The target is the regulatory protein MarR from Cellulosilyticum.

Target sequence: MMNEKDKQGYIFGQLFILANRLQYLGDQFDEQISLKQWGLLAALSKFEGGSASIGQAATFLGSSGQNVKKMAVILERKGFITIHTDEKDSRSVKLTLTEKAIEHAKSREEREGYFLEKLFQGMDENLLEVICVGLKQLEENIKQMEEDEMK

Starting minibinder: SINERVKELRKGSPFIRAFVIAAFFNYKRLLDQAKSKKDDSEENKARIKELEELIAEYKDDDFIKQYF

Here is the predicted structure of the unmutated complex.
């Protein structure tokens, strides 16, 4: 029996709590690759040859180049990407998916499907749509608040 | 080939797909932001072009087509 203000407070608080809990669950999903590191693999998958600059990956992730570089070093050590520089431009760093990364991703596709199925269990198509609409509206409102703060 | 395997990865991996979808909407938000500026600098024009190209790379991803 929550009124409108209680619903708003619940949603506001749960955005922070659920994000943290999902990060933890995703990190436990695979001992080799954290959820954020998987995001870097996703970034590379959108570029030709599975290869992108640090800047391109950072833009994709909404993250800093420094954070991308940190993740890249870890993933290269584990054999999931290669890091290489252009001989003619040592500032040009490229990150490239390896066959190992592609095979690893393929091997866990069904587990990923089950994870998402469990996460959204009990949510029909109409409920999912309402949630998507609500999240889009929150994003627009936050954008407006950010613009107001820049005044 | 790597190109074929990478395309397969985007279509088959639910987690990869989730990140790819999130990035698409982030690119659209950044593009709207860059276009709404009253900034005719070459820097901002290059930003807009870069974002438009990133968004266009999704045209053949069936799971995202309806959001163009």

Every structure here, and every gain, loss or tie, is a computed estimate rather than a measurement.

## Step 1: V6L, S36A, Y58H

With V6L, S36A and Y58H, predicted affinity improves over the starting binder. In binder helix 1, V6 rests against target S45, whereas the longer leucine reaches target I102, a better hydrophobic partner. H58 in helix 3 lies against target K46 as the tyrosine does, and position 36 in helix 2 has no lasting contact in either form. No single substitution can take the credit, and all three enter the working design.

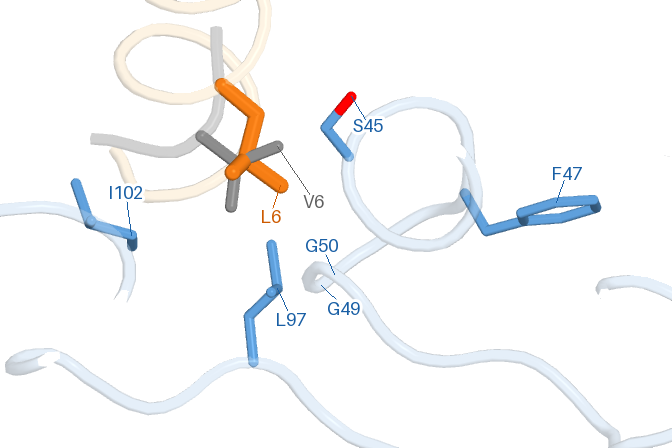
V6L, with the old side chain in gray, the new one in orange and target residues, including S45 and I102, in blue. Here and below, any dashes link polar atoms that lie close in one sampled model; the text goes by what most predictions agree on, which may be fewer bonds.

## Step 2: F25W, Y27I, L54Y

Set against the working design, F25W, Y27I and L54Y compute as worse. In binder helix 2, W25 gains contact with target K136 and E139, while I27 keeps target F60 but gives up T59. In helix 3, Y54 meets target F47 and F60, and binder F19 loses its own contact with F60. New aromatic contacts may come at the expense of existing ones, and the set is dropped.

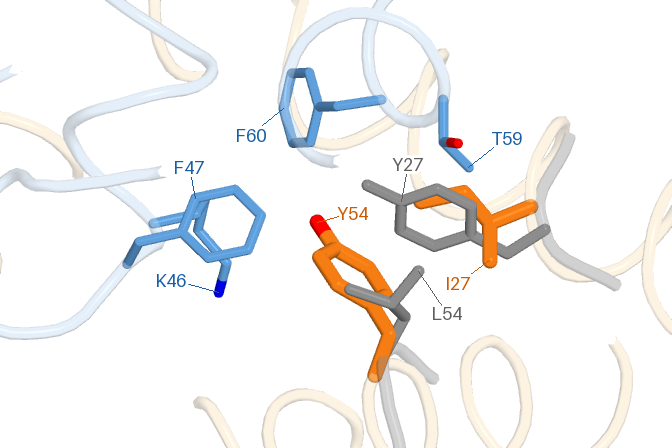
L54Y and Y27I beside target K46, F47, T59 and F60.

## Step 3: L6F, R10K, V20M, A23L

Checked in silico, L6F, R10K, V20M and A23L look like a large downgrade, and the binder cannot be reliably placed. In the working design, which stands, R10 hydrogen-bonds to the backbone of target S45, while L6, V20 and A23 touch target I102, K46 and F60, respectively. Enlarging those three may crowd the interface, and lysine may not reproduce arginine's bond.

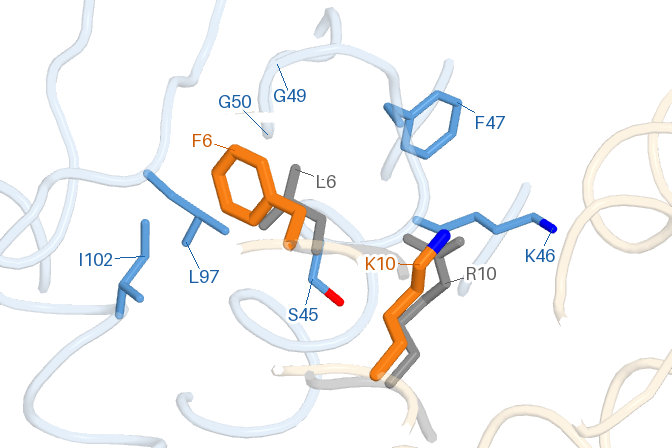
L6F and R10K near target S45, K46 and I102.

## Step 4: R5L, L6F, F15L, I16K

The binder with R5L, L6F, F15L and I16K is predicted to fall far short of the working design and is discarded. With no trustworthy bound structure, only the old contacts offer clues. R5L removes the charge that pairs with target E99 and E103, and L6F adds bulk by target I102. In helix 2, F15L shrinks a side chain set in a largely hydrophobic pocket, and I16K brings a charge to nonpolar target W38 and A42.

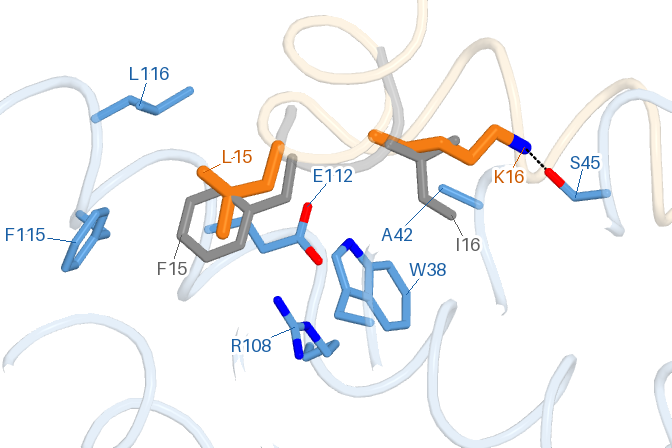
F15L and I16K with target W38, A42, F115 and L116.

## Step 5: A23G

Under A23G, the interface is predicted to become much stronger. Alanine in binder helix 2 presses against target F60, which glycine only grazes. Binder F19 trades target F60 for L35, binder N26 gains a hydrogen bond to the backbone of target T59, and binder D32 reaches target K143, although the backbone of binder E57 loses its bond to target K46.

Glycine usually destabilizes a helix, but removing the methyl group may let this one settle better along the target. G23 joins the working design.

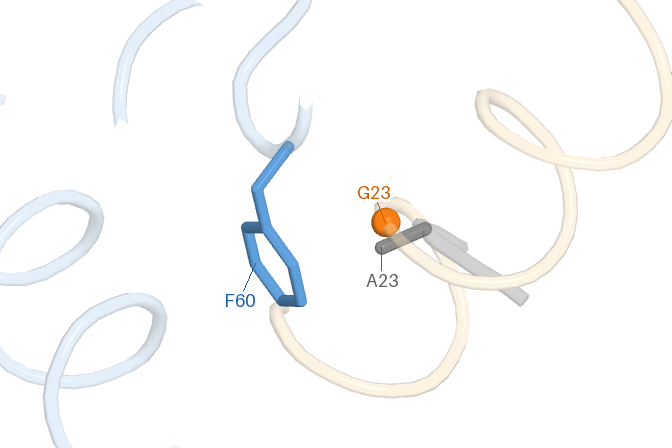
A23G beside target F60.

## Step 6: V20S

With V20S, predicted affinity is severely compromised. Both side chains touch target K46 from binder helix 2, but contacts shift elsewhere: binder L9 loses target I102 and binder D32 loses target K143, despite gains at binder L6 and P14. Valine probably covers the hydrocarbon stem of the lysine better than small, polar serine can. V20 stays.

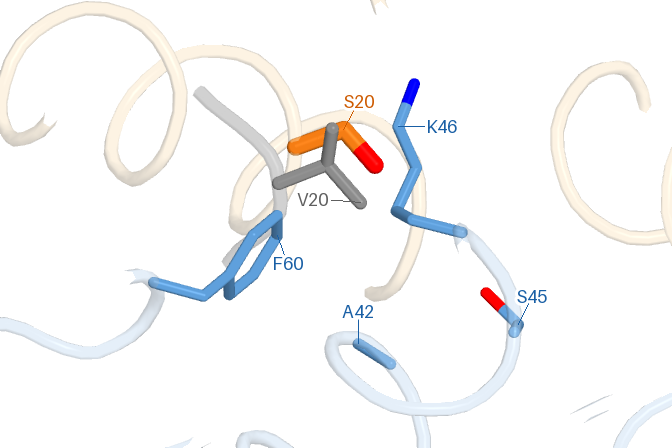
V20S among target A42, S45, K46 and F60.

## Step 7: S13R

Relative to the working design, S13R computes as far worse. Serine, in the loop between the binder's first two helices, hydrogen-bonds to target E112. Arginine forms a salt bridge there, touches target E109 and bonds to the backbone of target A105. However, binder L9, P14 and F15 lose target I102, E112 and F29, respectively. The long side chain seems to unseat its neighbors, so attractive new bonds can mislead. S13 is retained.

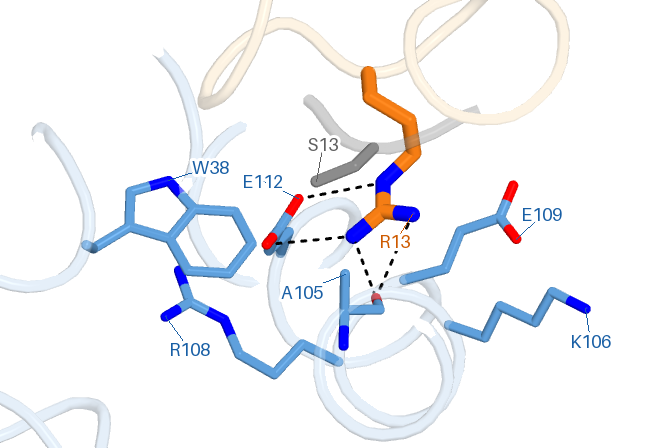
S13R with target A105, E109 and E112.

## Step 8: E57S

In silico, E57S looks like a wash. Either residue in binder helix 3 only brushes target K46, suggesting that the negative charge contributes little. Binder L54 picks up target F47 while binder L6 lets go of target S45. The working design keeps E57.

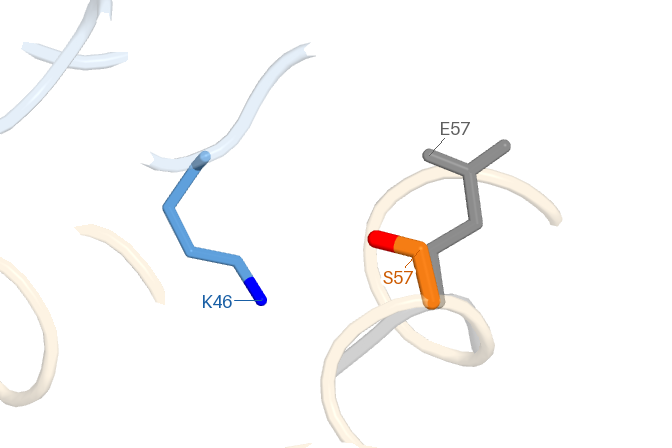
E57S near target K46.

## Step 9: F15Q

The binder with F15Q is predicted to underperform the working design. Near the start of helix 2, F15 nestles among target F29, L35, W38, E112, F115 and L116. Glutamine retains the E112 contacts, including a hydrogen bond from its own backbone, and adds a bond to target R108, but abandons the hydrophobic partners. That polar bond apparently cannot replace a buried ring, and F15 remains.

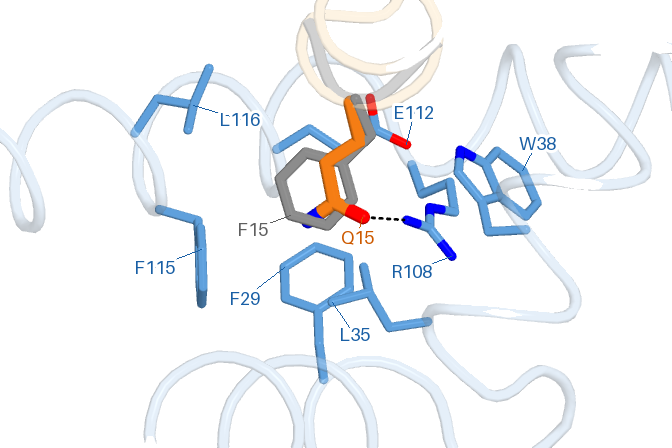
F15Q among target F29, L35, W38, R108 and E112.

## Step 10: F15Y

Under F15Y, the interface is expected to weaken. Tyrosine preserves all of phenylalanine's contacts and also touches target R108, so the contacts alone do not explain the loss. One possibility is the cost of taking a hydroxyl out of water and into a mostly nonpolar pocket. Phenylalanine is kept.

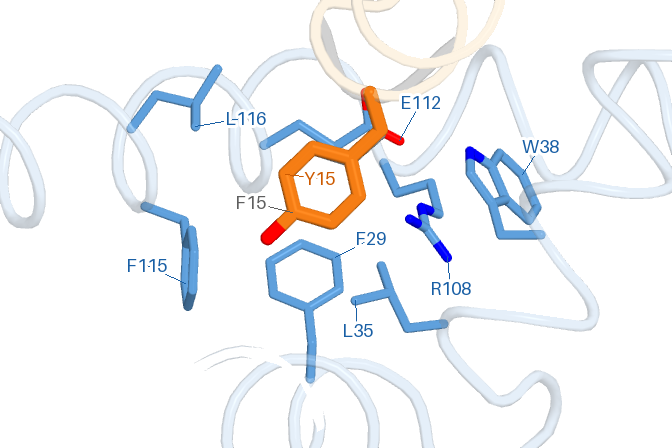
F15Y among target W38, R108, F115 and L116.

## Step 11: E42P

With E42P, predicted affinity is essentially unaltered. Neither residue makes a lasting target contact from this position in binder helix 3. Proline often disrupts helices, but may be tolerated here because it sits near the beginning of one. The working design is unchanged.

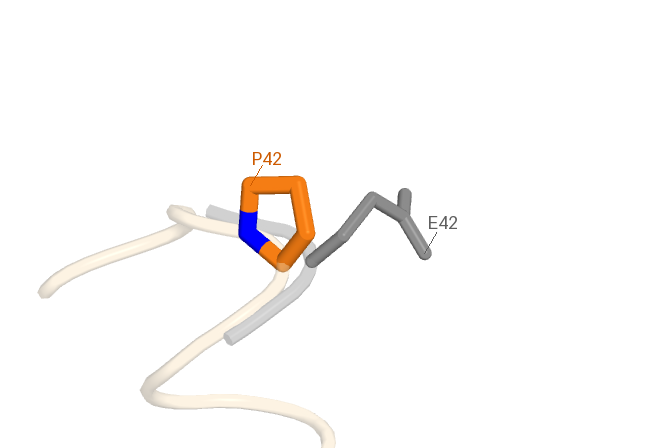
E42P, with no target residue close enough to draw.

## Step 12: R10Y, N26H, Q33R, L54I

Against the working design, R10Y, N26H, Q33R and L54I compute as much worse. Y10 loses arginine's hydrogen bond to the backbone of target S45, and H26 exchanges the bond to target T59 for contact with G62. R33 in helix 2 leans on target M150, I54 has no stable partner, and the salt bridge from binder D61 to target K46 disappears. The lost polar links are a plausible cause, though none is tested alone. The set is rejected.

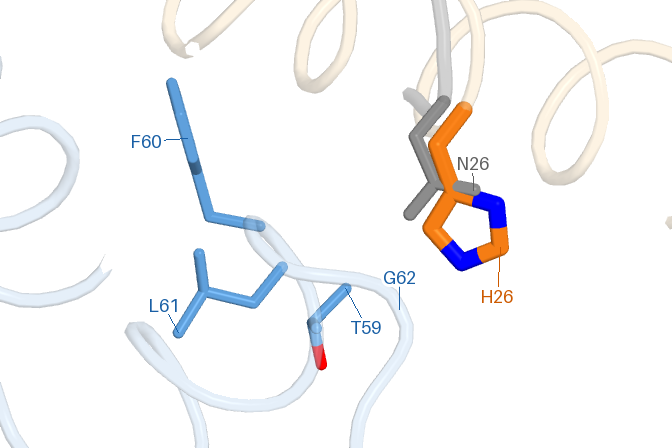
N26H beside target T59, F60, L61 and G62.

## Step 13: K37L, E42P, E57S, Y67F

Checked computationally, K37L, E42P, E57S and Y67F look like an upgrade. L37 in binder helix 2 touches target M150 as lysine does, but offers it a fully nonpolar partner. S57 still skims target K46, while P42 and, in helix 4, F67 make no persistent contact. E42P and E57S are each about neutral alone, which points toward K37L, Y67F or a combined effect. All four enter the working design.

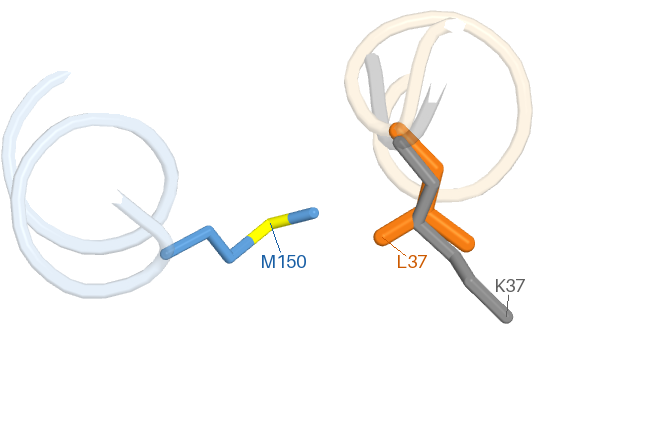
K37L beside target M150.

## Step 14: L6N, F15R, N26L, D61E

The binder with L6N, F15R, N26L and D61E is predicted to trail the working design badly, and no dependable complex emerges. L6N and F15R put polar groups where hydrophobic ones meet target I102 and the W38 pocket. Leucine's side chain cannot supply the bond from binder N26 to target T59, and D61E lengthens the loop residue paired with target K46. Any of these could contribute, and none is kept.

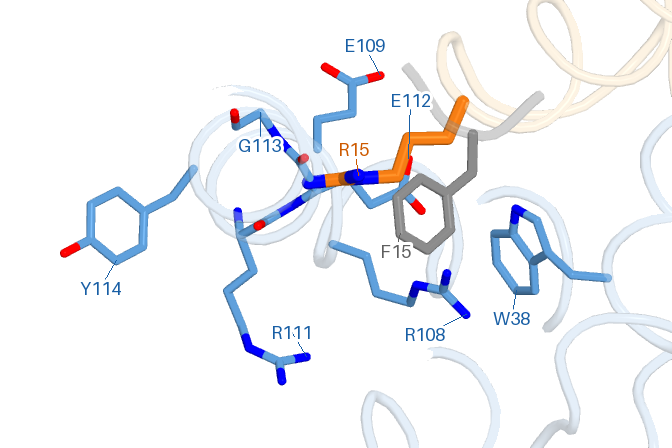
F15R laid onto the earlier design's pose, near target W38, R108 and E112.

## Step 15: F19M, G23A, L37K, F67Y

Under F19M, G23A, L37K and F67Y, the modelled interface becomes much weaker. In helix 2, F19 spans target L35, W38, G39 and A42, whereas methionine reaches only A42. A23 again presses on target F60, binder N26 loses its bond to target T59, and K37 does not hold target M150. This fits the preference for glycine in step 5, although the lost ring may matter too. The working design stands.

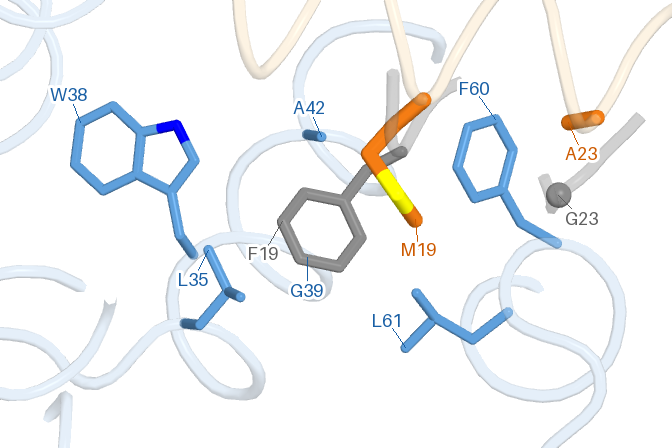
F19M and G23A with target L35, W38, A42 and F60.

## Step 16: R29Y

With R29Y, predicted affinity stays about the same. Arginine in binder helix 2 hardly reaches target E146, while tyrosine lies against it and forms a hydrogen bond. Binder A36 loses target E147, however, which may offset the gain. R29 is retained.

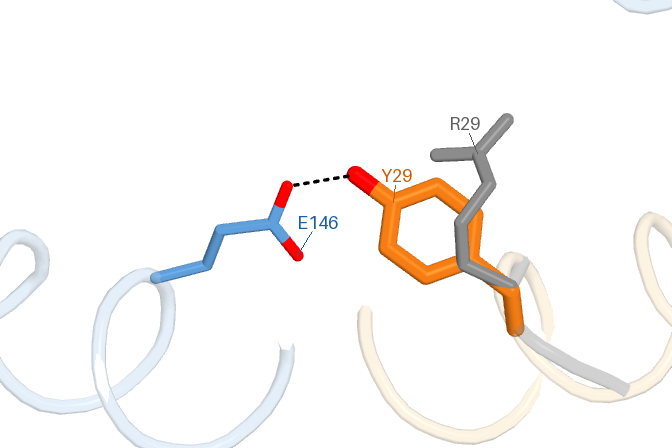
R29Y beside target E146.

## Step 17: R5Y, N26F, D32W

Compared with the working design, R5Y, N26F and D32W compute as worse. Y5 forfeits the salt bridges to target E99 and E103, and F26 touches target G62 instead of bonding to T59. W32 spreads over target K143, E146 and E147 but lacks aspartate's salt bridge to K143. Although binder R29 now pairs with target E146, aromatic bulk seems a poor exchange for matched polar groups. The set is dropped.

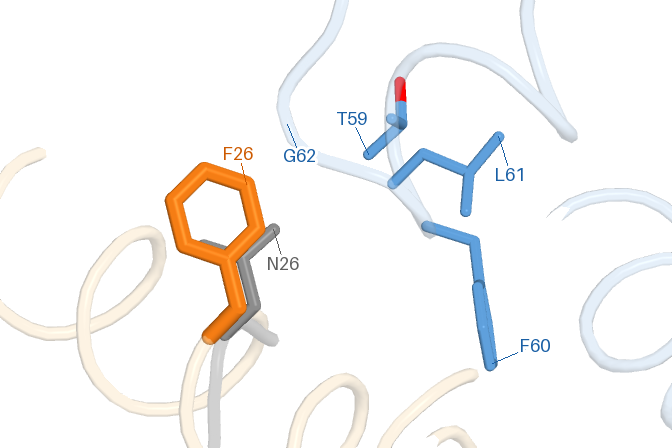
N26F near target T59, F60, L61 and G62.

## Step 18: L6G, L9E, S57E

In silico, L6G, L9E and S57E look like a major downgrade. G6 loses target I102, and E9 loses leucine's hold on target I102, A105 and K106. Binder I2 and N3 also leave target G49, and binder R5 parts from target E99. Since glutamate and serine at position 57 perform alike in step 8, a loosened helix 1 is the likelier cause. None of these is adopted.

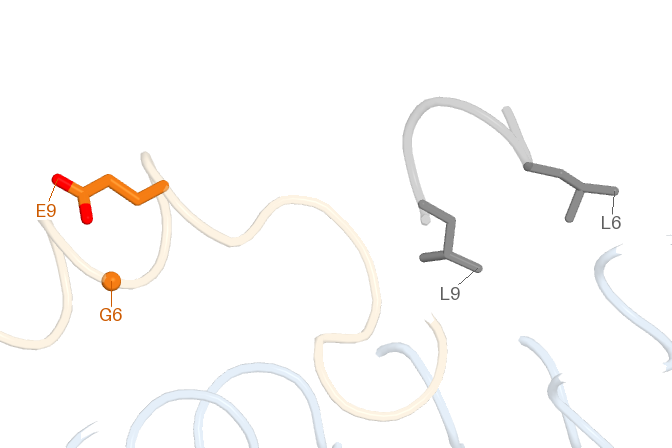
L6G and L9E, with the old binder laid onto the new pose and no target residue close enough to draw.

## What this target favors

The best design is the working design from step 13, predicted to bind far better than the start, with a confidently modelled interface. It carries V6L, A23G, S36A, K37L, E42P, E57S, Y58H and Y67F.

Final sequence: SINERLKELRKGSPFIRAFVIAGFFNYKRLLDQAKALKDDSPENKARIKELEELIASHKDDDFIKQFF

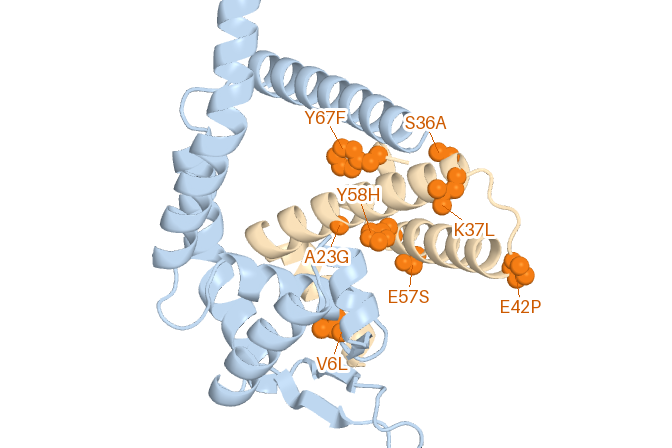
The final complex, with the target in pale blue, the binder in pale orange and side chains that differ from the start as orange spheres.

The predictions favor a hydrophobic center on binder helix 2, with F15 in the pocket lined by target F29, L35, W38, F115 and L116, and binder I16 and F19 over target W38 and A42. Single substitutions give the clearest preferences: phenylalanine over glutamine or tyrosine at 15, valine over serine at 20, serine over arginine at 13, and glycine over alanine at 23, opposite target F60.

With less certainty, the grouped substitutions favor leucines at binder positions 6 and 9 against target I102, and at 37 against target M150. They also favor keeping the hydrogen bonds from binder R10 and N26 to the target backbone, and the salt bridges from binder R5 to target E99 and E103, binder D32 to target K143, and binder D61 to target K46. Binder positions 29, 42 and 57 tolerate the changes tried.

The predictions argue against polar groups at the hydrophobic anchors, added bulk at binder positions 13 and 23, and new contacts that displace well-matched ones.